Researcher: A phenylalanine on a target loop, surrounded by several binder side chains, marks this site on the putative beta-barrel protein YwiB from Lachnospiraceae.

The target is: MTKDVLVSINGLQIARQSEEAEPVEVITAGDYYKKNNKHYVIYDEVTEGFAGTTKNIIKLQEDCVDITKRGITNVHMVFEKNKKNVTCYETPFGSLMLGINAKDIKITEEENDISVDVRYALELNYEHLADCTIKMAIQSKDGGDFHICS

The starting nanobody is: EVQLVESGGGLVQPGGSLRLSCAASGRTSDILLMGWYRQAPGKGRELVAGIFVINGSTGYADSVKGRFTISRDNAKNTLYLQMNSLRPEDTAVYYCAFDKYLGLFGPDSRYAYWGQGTLVTVSS

A model of the two together, with the target as the first chain:
């Protein structure tokens, strides 16, 4: 895995359960490093209508996905299989309590590709909101072709 | 599908007031965030005000705080923006947006429903 990576995240969102809902897609450049058998992915994001950025730190380890946002929005989302984690989601419009109950986590590591699949139940202010799936891909930039396909 | 129609824009003198309305039609039961954005000529679109549907919590851009008030009427499926003490720098096209995704980014133009806009001109 190179330091410069392409980050693809599908379905990292807060939305009510709906058959019509399309997963939110993020495709961006990021920085990768590995430390103490953990994968770290860092990327910056802009929020439409706001000046400045939000830094995202994704930490991947066996059976755990950790996503921290700091900036325009602030949250620390922890996905651990068969555990319910509660976090405060802070936004310019106020704060909400998120409940994250991960049901399944699959992390597949290859030389130039890390694939993550998370299935979880999402609560908003202690009430069930949706059953969700996140699909994430981290790909080396200089090691081959990037495929951004549906 | 949600359709949004803004109204209430116009020409007003500095210090004046306007009330914008955003009438929604279609299914809005899955909307989590409602907001007003504006775009001045030659500038990017900026957030003006937003409201969380689940608890009514609101937020405002610093440039309008204390002068503008966002509100909604659930029975009429309508979002409002009361604009007081208007200044020339408030001149812009104003858009309402309804978003069924909070995302971790706020409203995203790719996934929100948008109106066509209403022009507000604050001048002499």
């Amino acid at each position: 895995m190179t330091k410069d990576v392409l980050v693809s995240i599908n379905g990292l969102q807060i939305a009510r359960q709906s058959e019509e809902a399309e997963p939110v897609e993020v495709i961006t450049a990021g920085d990768y490093y590995k430390k103490n058998n953990k994968h770290y992915v860092i990327y910056d994001e802009v929020t439409e209508g706001f000046a400045g950025t939000t830094k995202n730190i994704i930490k991947l380890q066996e059976d755990c996905v950790d996503i921290t946002k700091r900036g325009i929005t602030n949250v620390h989302m922890v996905f651990e299989k068969n555990k319910k984690n509660v976090t405060c989601y802070e936004t310019p419009f106020g704060s909400l309590m998120l409940g994250i109950n991960a049901k399944d986590i699959k992390i597949t590591e290859e030389e130039n590709d890390i694939s993550v699949d998370v299935r979880y139940a999402l609560e908003l202010n202690y009430e069930h909101l949706a059953d969700c799936t996140i699909k994430m891909a981290i790909q080396s930039k200089d090691g081959g072709d990037f495929h951004i396909c549906s | 599908e949600v359709q949004l129609v803004e109204s209430g824009g116009g020409l007003v003198q500095p210090g004046g007031s306007l009330r914008l309305s955003c009438a929604a039609s279609g299914r809005t039961s899955d909307i989590l965030l409602m907001g007003w954005y504006r775009q001045a000529p030659g500038k990017g679109r900026e957030l003006v005000a937003g409201i969380f549907v689940i608890n009514g919590s609101t937020g405002y851009a610093d440039s309008v705080k204390g002068r503008f008030t966002i509100s909604r009427d659930n029975a009429k499926n309508t979002l409002y923006l009361q604009m007081n003490s208007l200044r020339p720098e408030d001149t812009a096209v104003y858009y309402c947006a309804f978003d069924k995704y909070l995302g971790l980014f706020g409203p995203d133009s790719r996934y929100a429903y948008w109106g066509q806009g209403t022009l507000v001109t604050v001048s002499s």

Modeller: The structures are computed, not measured, so every effect on binding is a prediction. Numbering runs sequentially along each chain, without an antibody scheme. Each round swaps binder residues in the incumbent, the best design so far.

Researcher: In Gly50→Glu/Gly103→Asp, the old CDR2 glycine grazes target Phe93, and the CDR3 glycine's backbone hydrogen-bonds to target Tyr89. Is this an upgrade?

Modeller: No, it's a large predicted downgrade, with no reliable binding arrangement. Acidic groups may be costly beside these aromatic rings, though either swap could be responsible.

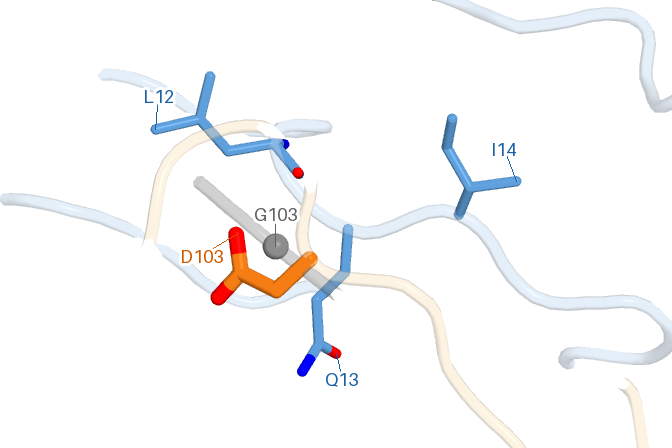
Gly103→Asp near target Leu12, Gln13 and Ile14, with the old residue gray, the new orange and the target's residues blue. In every panel, a dashed line is a polar contact in that particular model; the description keeps to bonds found in a majority of the models.

Researcher: Binder Phe52 rests against target Thr91, Phe93, Gly94 and Leu96, while binder Arg110 hydrogen-bonds to target Glu25's backbone. After Phe52→Ser/Arg110→His, does binding go down?

Modeller: Yes, predicted binding drops sharply. Serine only skims target Phe93 and Leu96, and histidine finds no lasting partner. Removing the ring probably leaves that hydrophobic patch poorly covered.

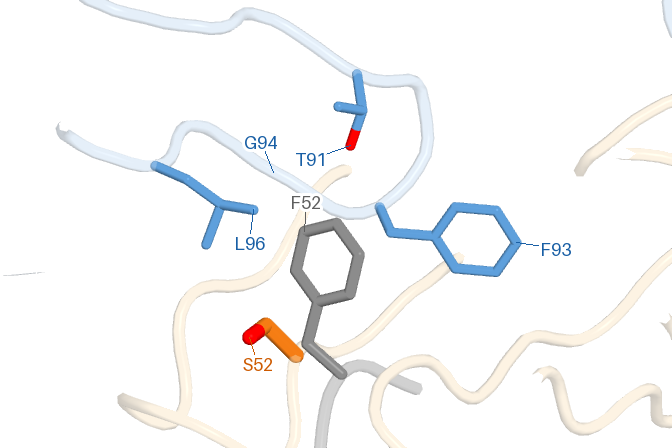
Phe52→Ser with target Thr91, Phe93, Gly94 and Leu96.

Researcher: Would Gly59→Tyr/Ser109→Pro compromise the hold? The glycine brushes target Pro92 and Phe93; the serine hydrogen-bonds to target Glu48.

Modeller: Yes, the modelled hold weakens. Tyrosine lies against target Phe50, Pro92 and Phe93, but target Glu48 loses that hydrogen bond and its salt bridge with binder Arg45. Those losses may outweigh the added packing.

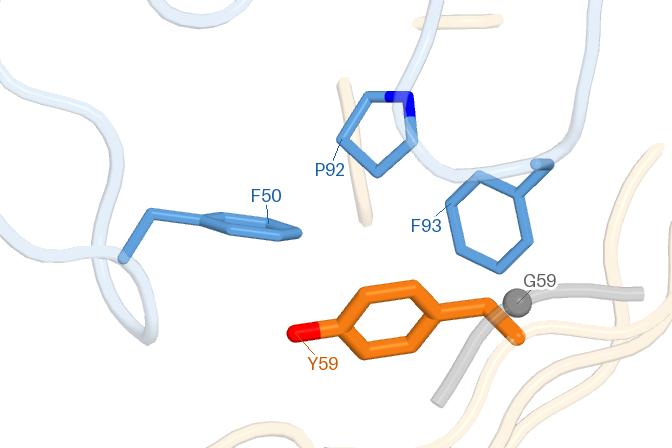
Gly59→Tyr with target Phe50, Pro92 and Phe93.

Researcher: Asp108→Asn/Ser109→Lys replaces an aspartate without a stable partner and that same serine. Does the binder become less sticky?

Modeller: Yes, it's predicted to be less sticky. Asparagine meets target Thr47, but lysine hardly reaches target Glu48, which again loses its salt bridge. Opposite charge alone seems a poor substitute for serine's hydrogen bond.

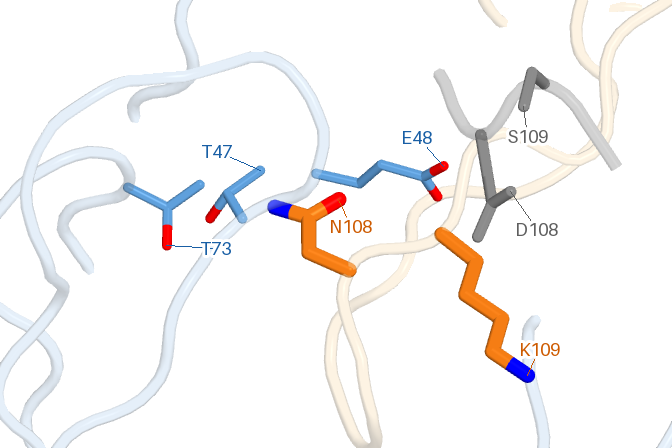
Asp108→Asn/Ser109→Lys near target Thr47, Glu48 and Thr73, with the old binder overlaid on the new pose.

Researcher: Binder Gly50 grazes target Phe93, whose backbone hydrogen-bonds with binder Ser57. Where does Gly50→Ser/Ser57→Val land relative to the incumbent?

Modeller: Far below it in the predictions, with no dependable pose. Valine lacks the bonding hydroxyl, and a side chain at binder position 50 may crowd the target loop.

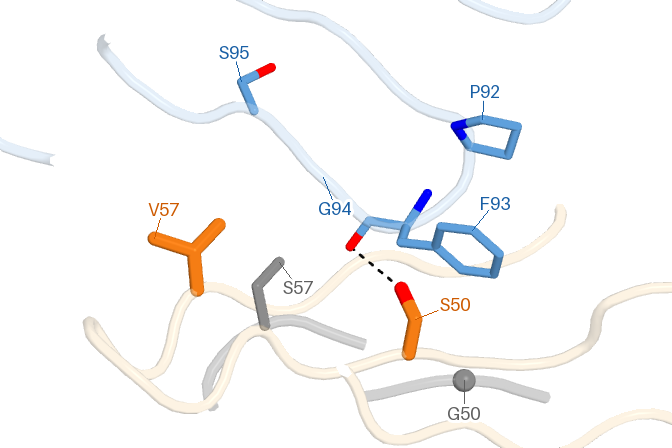
Gly50→Ser/Ser57→Val with target Pro92, Phe93, Gly94 and Ser95.

Researcher: Is Gly50→Ala/Ser57→Asn, at those same neighbours of target Phe93, an upgrade?

Modeller: No, it's a computed downgrade. Alanine sits against target Phe93, but asparagine loses the backbone bond and merely brushes target Ser95. Serine's short reach may matter as much as its polarity.

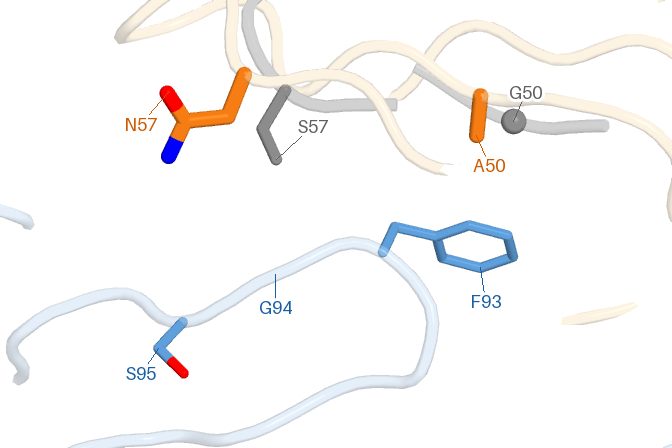
Gly50→Ala/Ser57→Asn with target Phe93, Gly94 and Ser95.

Researcher: Take Asn55→Tyr/Tyr101→Phe. The asparagine skims target Ser95, Leu96 and Asn125; the old tyrosine contacts target Gln13, Ala15 and Val24 and hydrogen-bonds to Glu22's backbone. Does binding fall?

Modeller: Yes, modelled binding falls steeply. The new tyrosine meets target Asn125. Phenylalanine keeps the ring contacts and adds target Ile14, but cannot make the hydrogen bond. Bonds to target Gly49 and Phe93 also vanish, suggesting a wider disturbance.

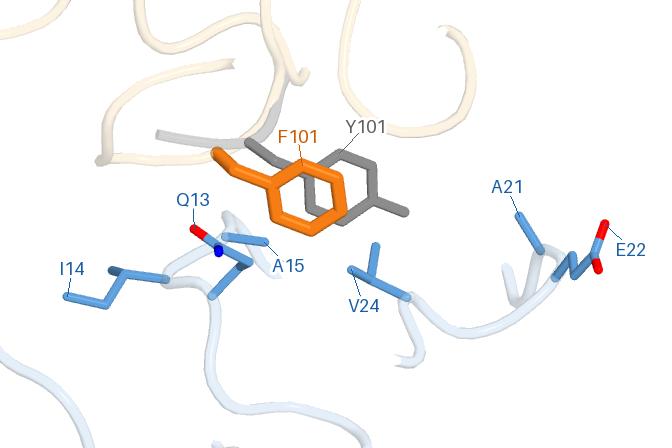
Tyr101→Phe with target Gln13, Ile14, Ala15, Glu22 and Val24.

Researcher: Would Ile54→Leu/Ser109→Arg loosen the hold? The isoleucine touches target Leu124, and the serine bonds to target Glu48.

Modeller: Yes, a looser hold is expected. Leucine keeps its predecessor's contact, while arginine lies against target Glu48 without a salt bridge. Losing serine's hydrogen bond is again a plausible cost.

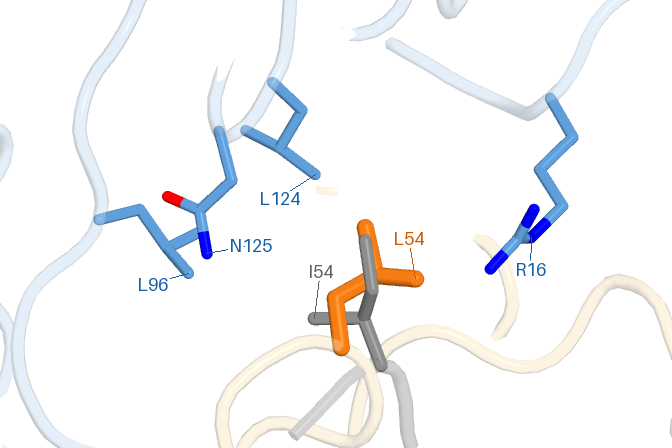
Ile54→Leu with target Arg16, Leu96, Leu124 and Asn125.

Researcher: In Phe52→Tyr/Asp108→Asn, the old ring covers target Thr91, Phe93, Gly94 and Leu96, and the aspartate has no lasting contact. Is the variant less sticky?

Modeller: No, it's predicted to be stickier and becomes the incumbent. Tyrosine hydrogen-bonds to target Thr91 while covering the rest of the patch, and binder Asn55 gains a bond to target Ser95's backbone. Keeping the ring while adding a hydroxyl probably suits this partly polar surface, though neither swap is isolated.

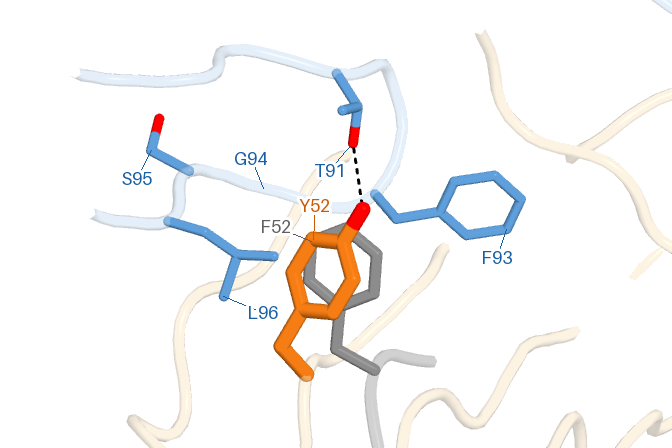
Phe52→Tyr with target Thr91, Phe93, Gly94, Ser95 and Leu96.

Researcher: Where does Gly103→Lys/Phe105→Gln land? The glycine's backbone bonds to target Tyr89. The phenylalanine now nestles among target Leu12, Ile67, Met77 and Ile134, its backbone bonding to target Lys69.

Modeller: Above the incumbent in predicted binding, so both swaps carry forward. Lysine keeps the backbone bond and touches target Gln13. Glutamine hydrogen-bonds to that same residue and contacts target Leu12 and Val26. Binder Leu102 and Leu104 also gain contacts, so CDR3 may sit better overall.

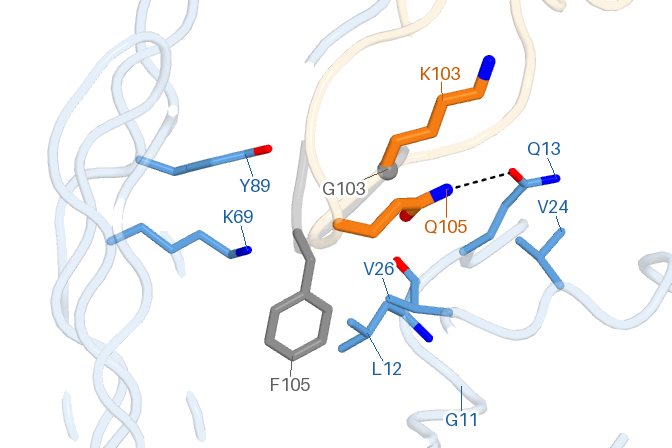
Gly103→Lys/Phe105→Gln with target Leu12, Gln13, Val26, Lys69 and Tyr89.

Researcher: Gln105→Phe/Arg110→Asp removes that glutamine, bonded to target Gln13, and an arginine currently without a stable partner. Is it an upgrade?

Modeller: No, it's a modelled downgrade. Phenylalanine returns to its hydrophobic neighbours, aspartate stays unengaged, and binder Leu104 and Pro107 lose contacts. Glutamine may support the loop better, although the charge reversal could also matter.

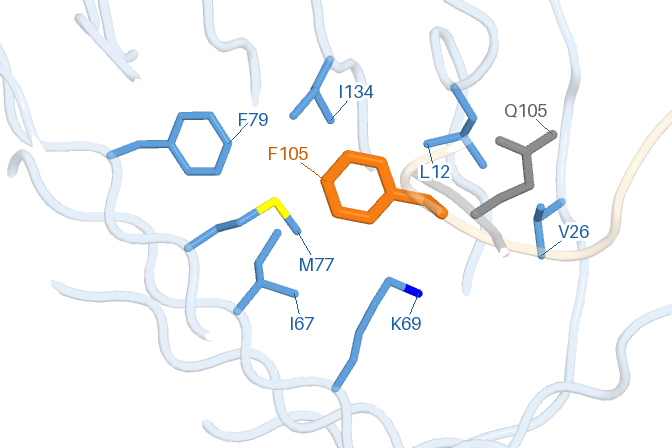
Gln105→Phe with target Leu12, Ile67, Met77 and Ile134.

Researcher: Binder Ser57 now bonds to target Ser95's backbone. Binder Leu104 sits among target Leu12, Ile14, Met77 and Tyr89, its backbone bonding to target Leu12 and Lys69. After Ser57→Leu/Leu104→Arg, does binding go down?

Modeller: Yes, far down in the predictions, and no convincing complex emerges. Arginine probably brings charge into a hydrophobic pocket, while leucine cannot replace serine's hydrogen bond.

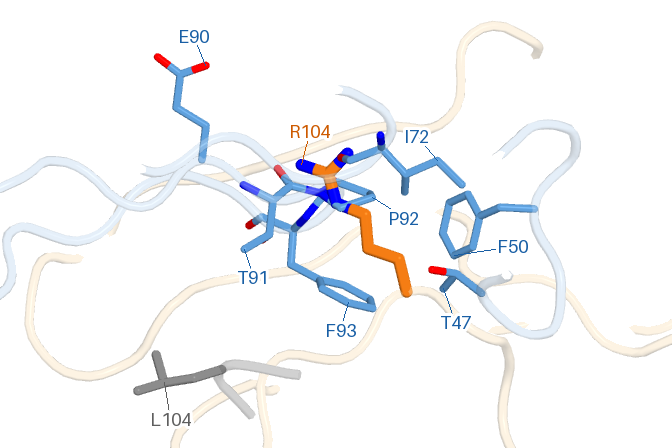
Leu104→Arg overlaid on the earlier design's pose, with target Thr47, Phe50, Ile72, Pro92 and Phe93.

Researcher: Would Leu32→Ala/Gly59→Ala compromise the hold? The CDR1 leucine touches target Leu129, and the glycine bonds backbone to backbone with target Phe93.

Modeller: Yes, severely, by prediction; the binder finds no reliable placement. Shortening the leucine may sacrifice packing, and even a methyl at binder position 59 might hinder the close backbone approach.

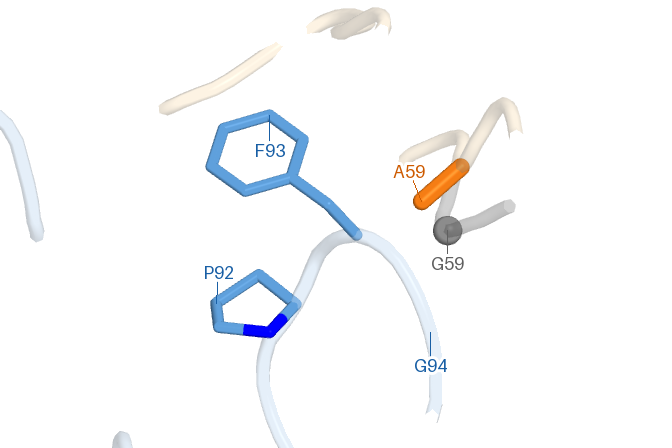
Gly59→Ala with target Pro92, Phe93 and Gly94.

Researcher: With Lys103→Asn/Tyr111→Trp, does the binder become less sticky? The lysine touches target Gln13 and bonds through its backbone to target Tyr89; the tyrosine rests on target Phe93.

Modeller: No, it's computed to be stickier, and both swaps join the incumbent. Asparagine preserves the backbone bond, and tryptophan offers target Phe93 a broader ring. Binder Leu104 reaches target Leu98, while binder Gln105 trades its bond to target Gln13 for bonds to target Tyr43 and Glu45. The gain may come from this resettling of CDR3.

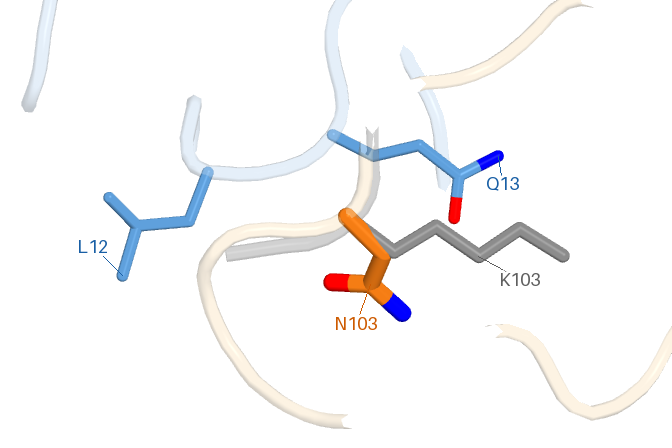
Lys103→Asn with target Leu12 and Gln13.

Researcher: Where does Thr58→Met/Tyr101→Leu land? The threonine grazes target Phe93 and Gly94, and the tyrosine lies against target Gln13 and Ala15.

Modeller: Far below the incumbent, as modelled. Methionine only brushes target Phe93, and leucine contacts target Gln13 and Val24. The recently gained contacts with target Leu98 and Tyr43 disappear, so tyrosine may help position CDR3.

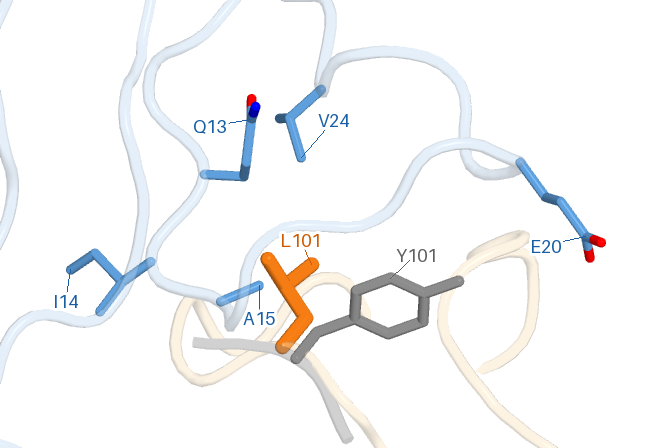
Tyr101→Leu with target Gln13, Ala15 and Val24.

Researcher: Is Gly50→Leu/Tyr52→Arg an upgrade? The glycine skims target Phe93; the tyrosine bonds to target Thr91 and covers target Phe93, Gly94 and Leu96.

Modeller: No, it's a large predicted downgrade, without a trustworthy pose. Leucine may crowd the loop, and charged, flexible arginine probably suits that patch poorly.

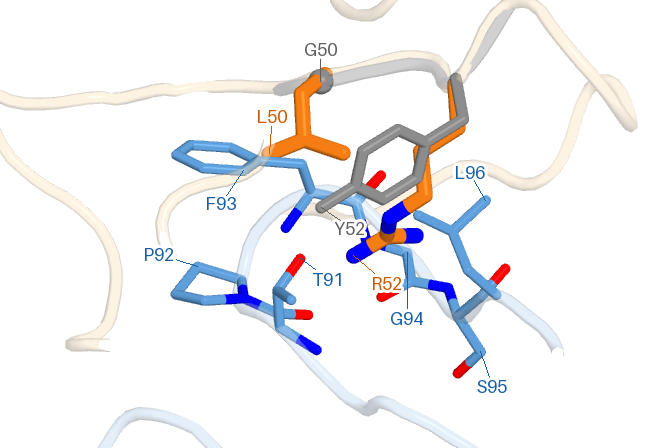
Gly50→Leu/Tyr52→Arg overlaid on the earlier design's pose, with target Thr91 through Leu96.

Researcher: Binder Tyr101 touches target Gln13 and Ala15, and binder Gly106's backbone bonds to target Tyr89. After Tyr101→Phe/Gly106→Asp, does binding drop?

Modeller: Yes, computed binding drops greatly. Phenylalanine keeps those contacts and adds target Ala21, but aspartate touches target Thr47 and loses the backbone bond. Binder Leu104, Gln105 and Pro107 lose contacts too, suggesting the turn needs glycine, though the missing hydroxyl may contribute.

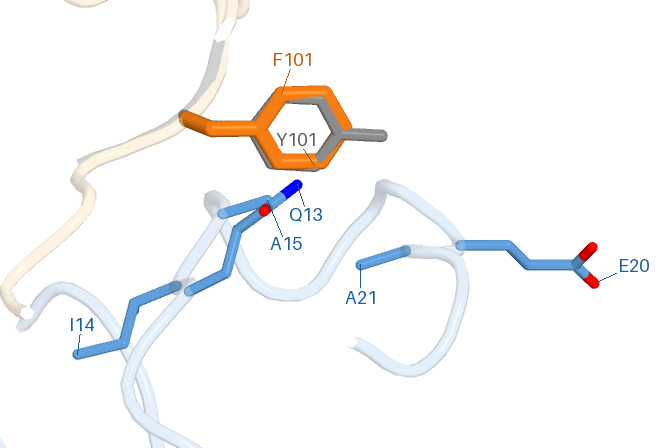
Tyr101→Phe with target Gln13, Ala15 and Ala21.

Researcher: Would Ser57→Pro/Asn108→Gly weaken the hold? The serine bonds to target Ser95's backbone, and the asparagine leans on target Phe93.

Modeller: Yes, a much weaker hold is expected. Proline meets target Gly94 without the hydrogen bond, glycine scarcely reaches target Phe93, and binder Tyr52 loses its bond to target Thr91. Together, the swaps probably loosen the fit around this loop.

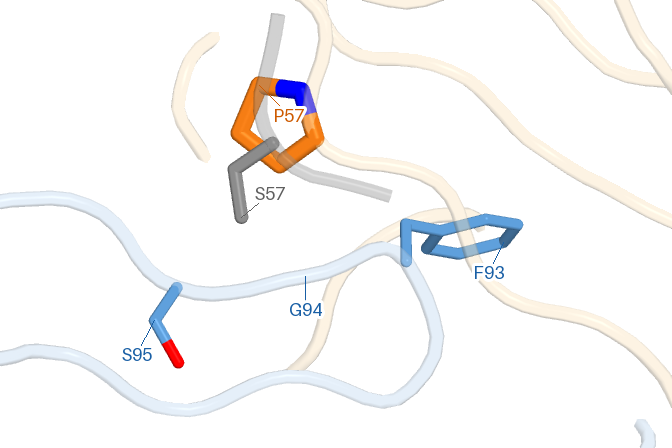
Ser57→Pro with target Phe93, Gly94 and Ser95.

Researcher: Which design is best overall?

Modeller: The one carrying Phe52→Tyr/Gly103→Asn/Phe105→Gln/Asp108→Asn/Tyr111→Trp. It is predicted to bind far better than the start, with a confidently modelled interface.

Its sequence is: EVQLVESGGGLVQPGGSLRLSCAASGRTSDILLMGWYRQAPGKGRELVAGIYVINGSTGYADSVKGRFTISRDNAKNTLYLQMNSLRPEDTAVYYCAFDKYLNLQGPNSRWAYWGQGTLVTVSS

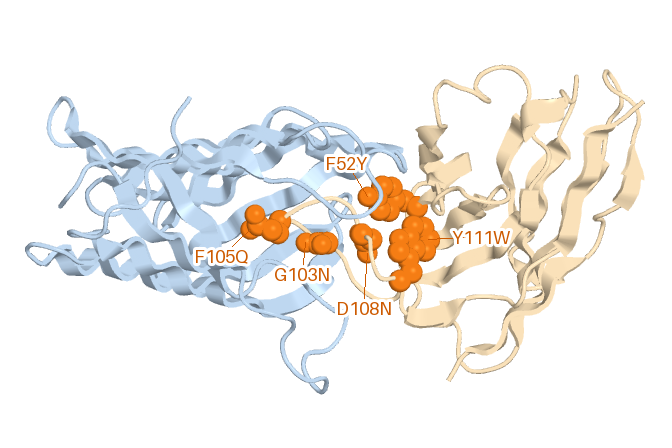
The whole final complex, with the target pale blue, the binder pale orange and side chains that differ from the start as orange spheres.

Researcher: What does this target want from a binder?

Modeller: The predictions favor enclosing target Phe93 with binder Leu33, Leu47, Tyr52, Pro107, Asn108 and Trp111. Binder position 52 suits an aromatic ring with a hydroxyl for target Thr91, while binder Asn55, Ser57 and Gly59 hydrogen-bond to the nearby target backbone.

In CDR3, they favor hydrophobic Leu102 and Leu104, whose backbones pair with target Ile14 and Leu12, and polar Gln105 reaching target Tyr43 and Glu45. Binder positions 103 and 106 hold target Tyr89 through their backbones, with 103 accepting lysine or asparagine.

They disfavor enlarging binder Gly50, Gly59 or Gly106, replacing binder Ser57, Tyr101 or Ser109, and putting charge at binder positions 52 or 104. Because the swaps come in pairs, each preference is an inference, but together they point to close backbone pairing, covered hydrophobic patches and well-placed hydrogen bonds.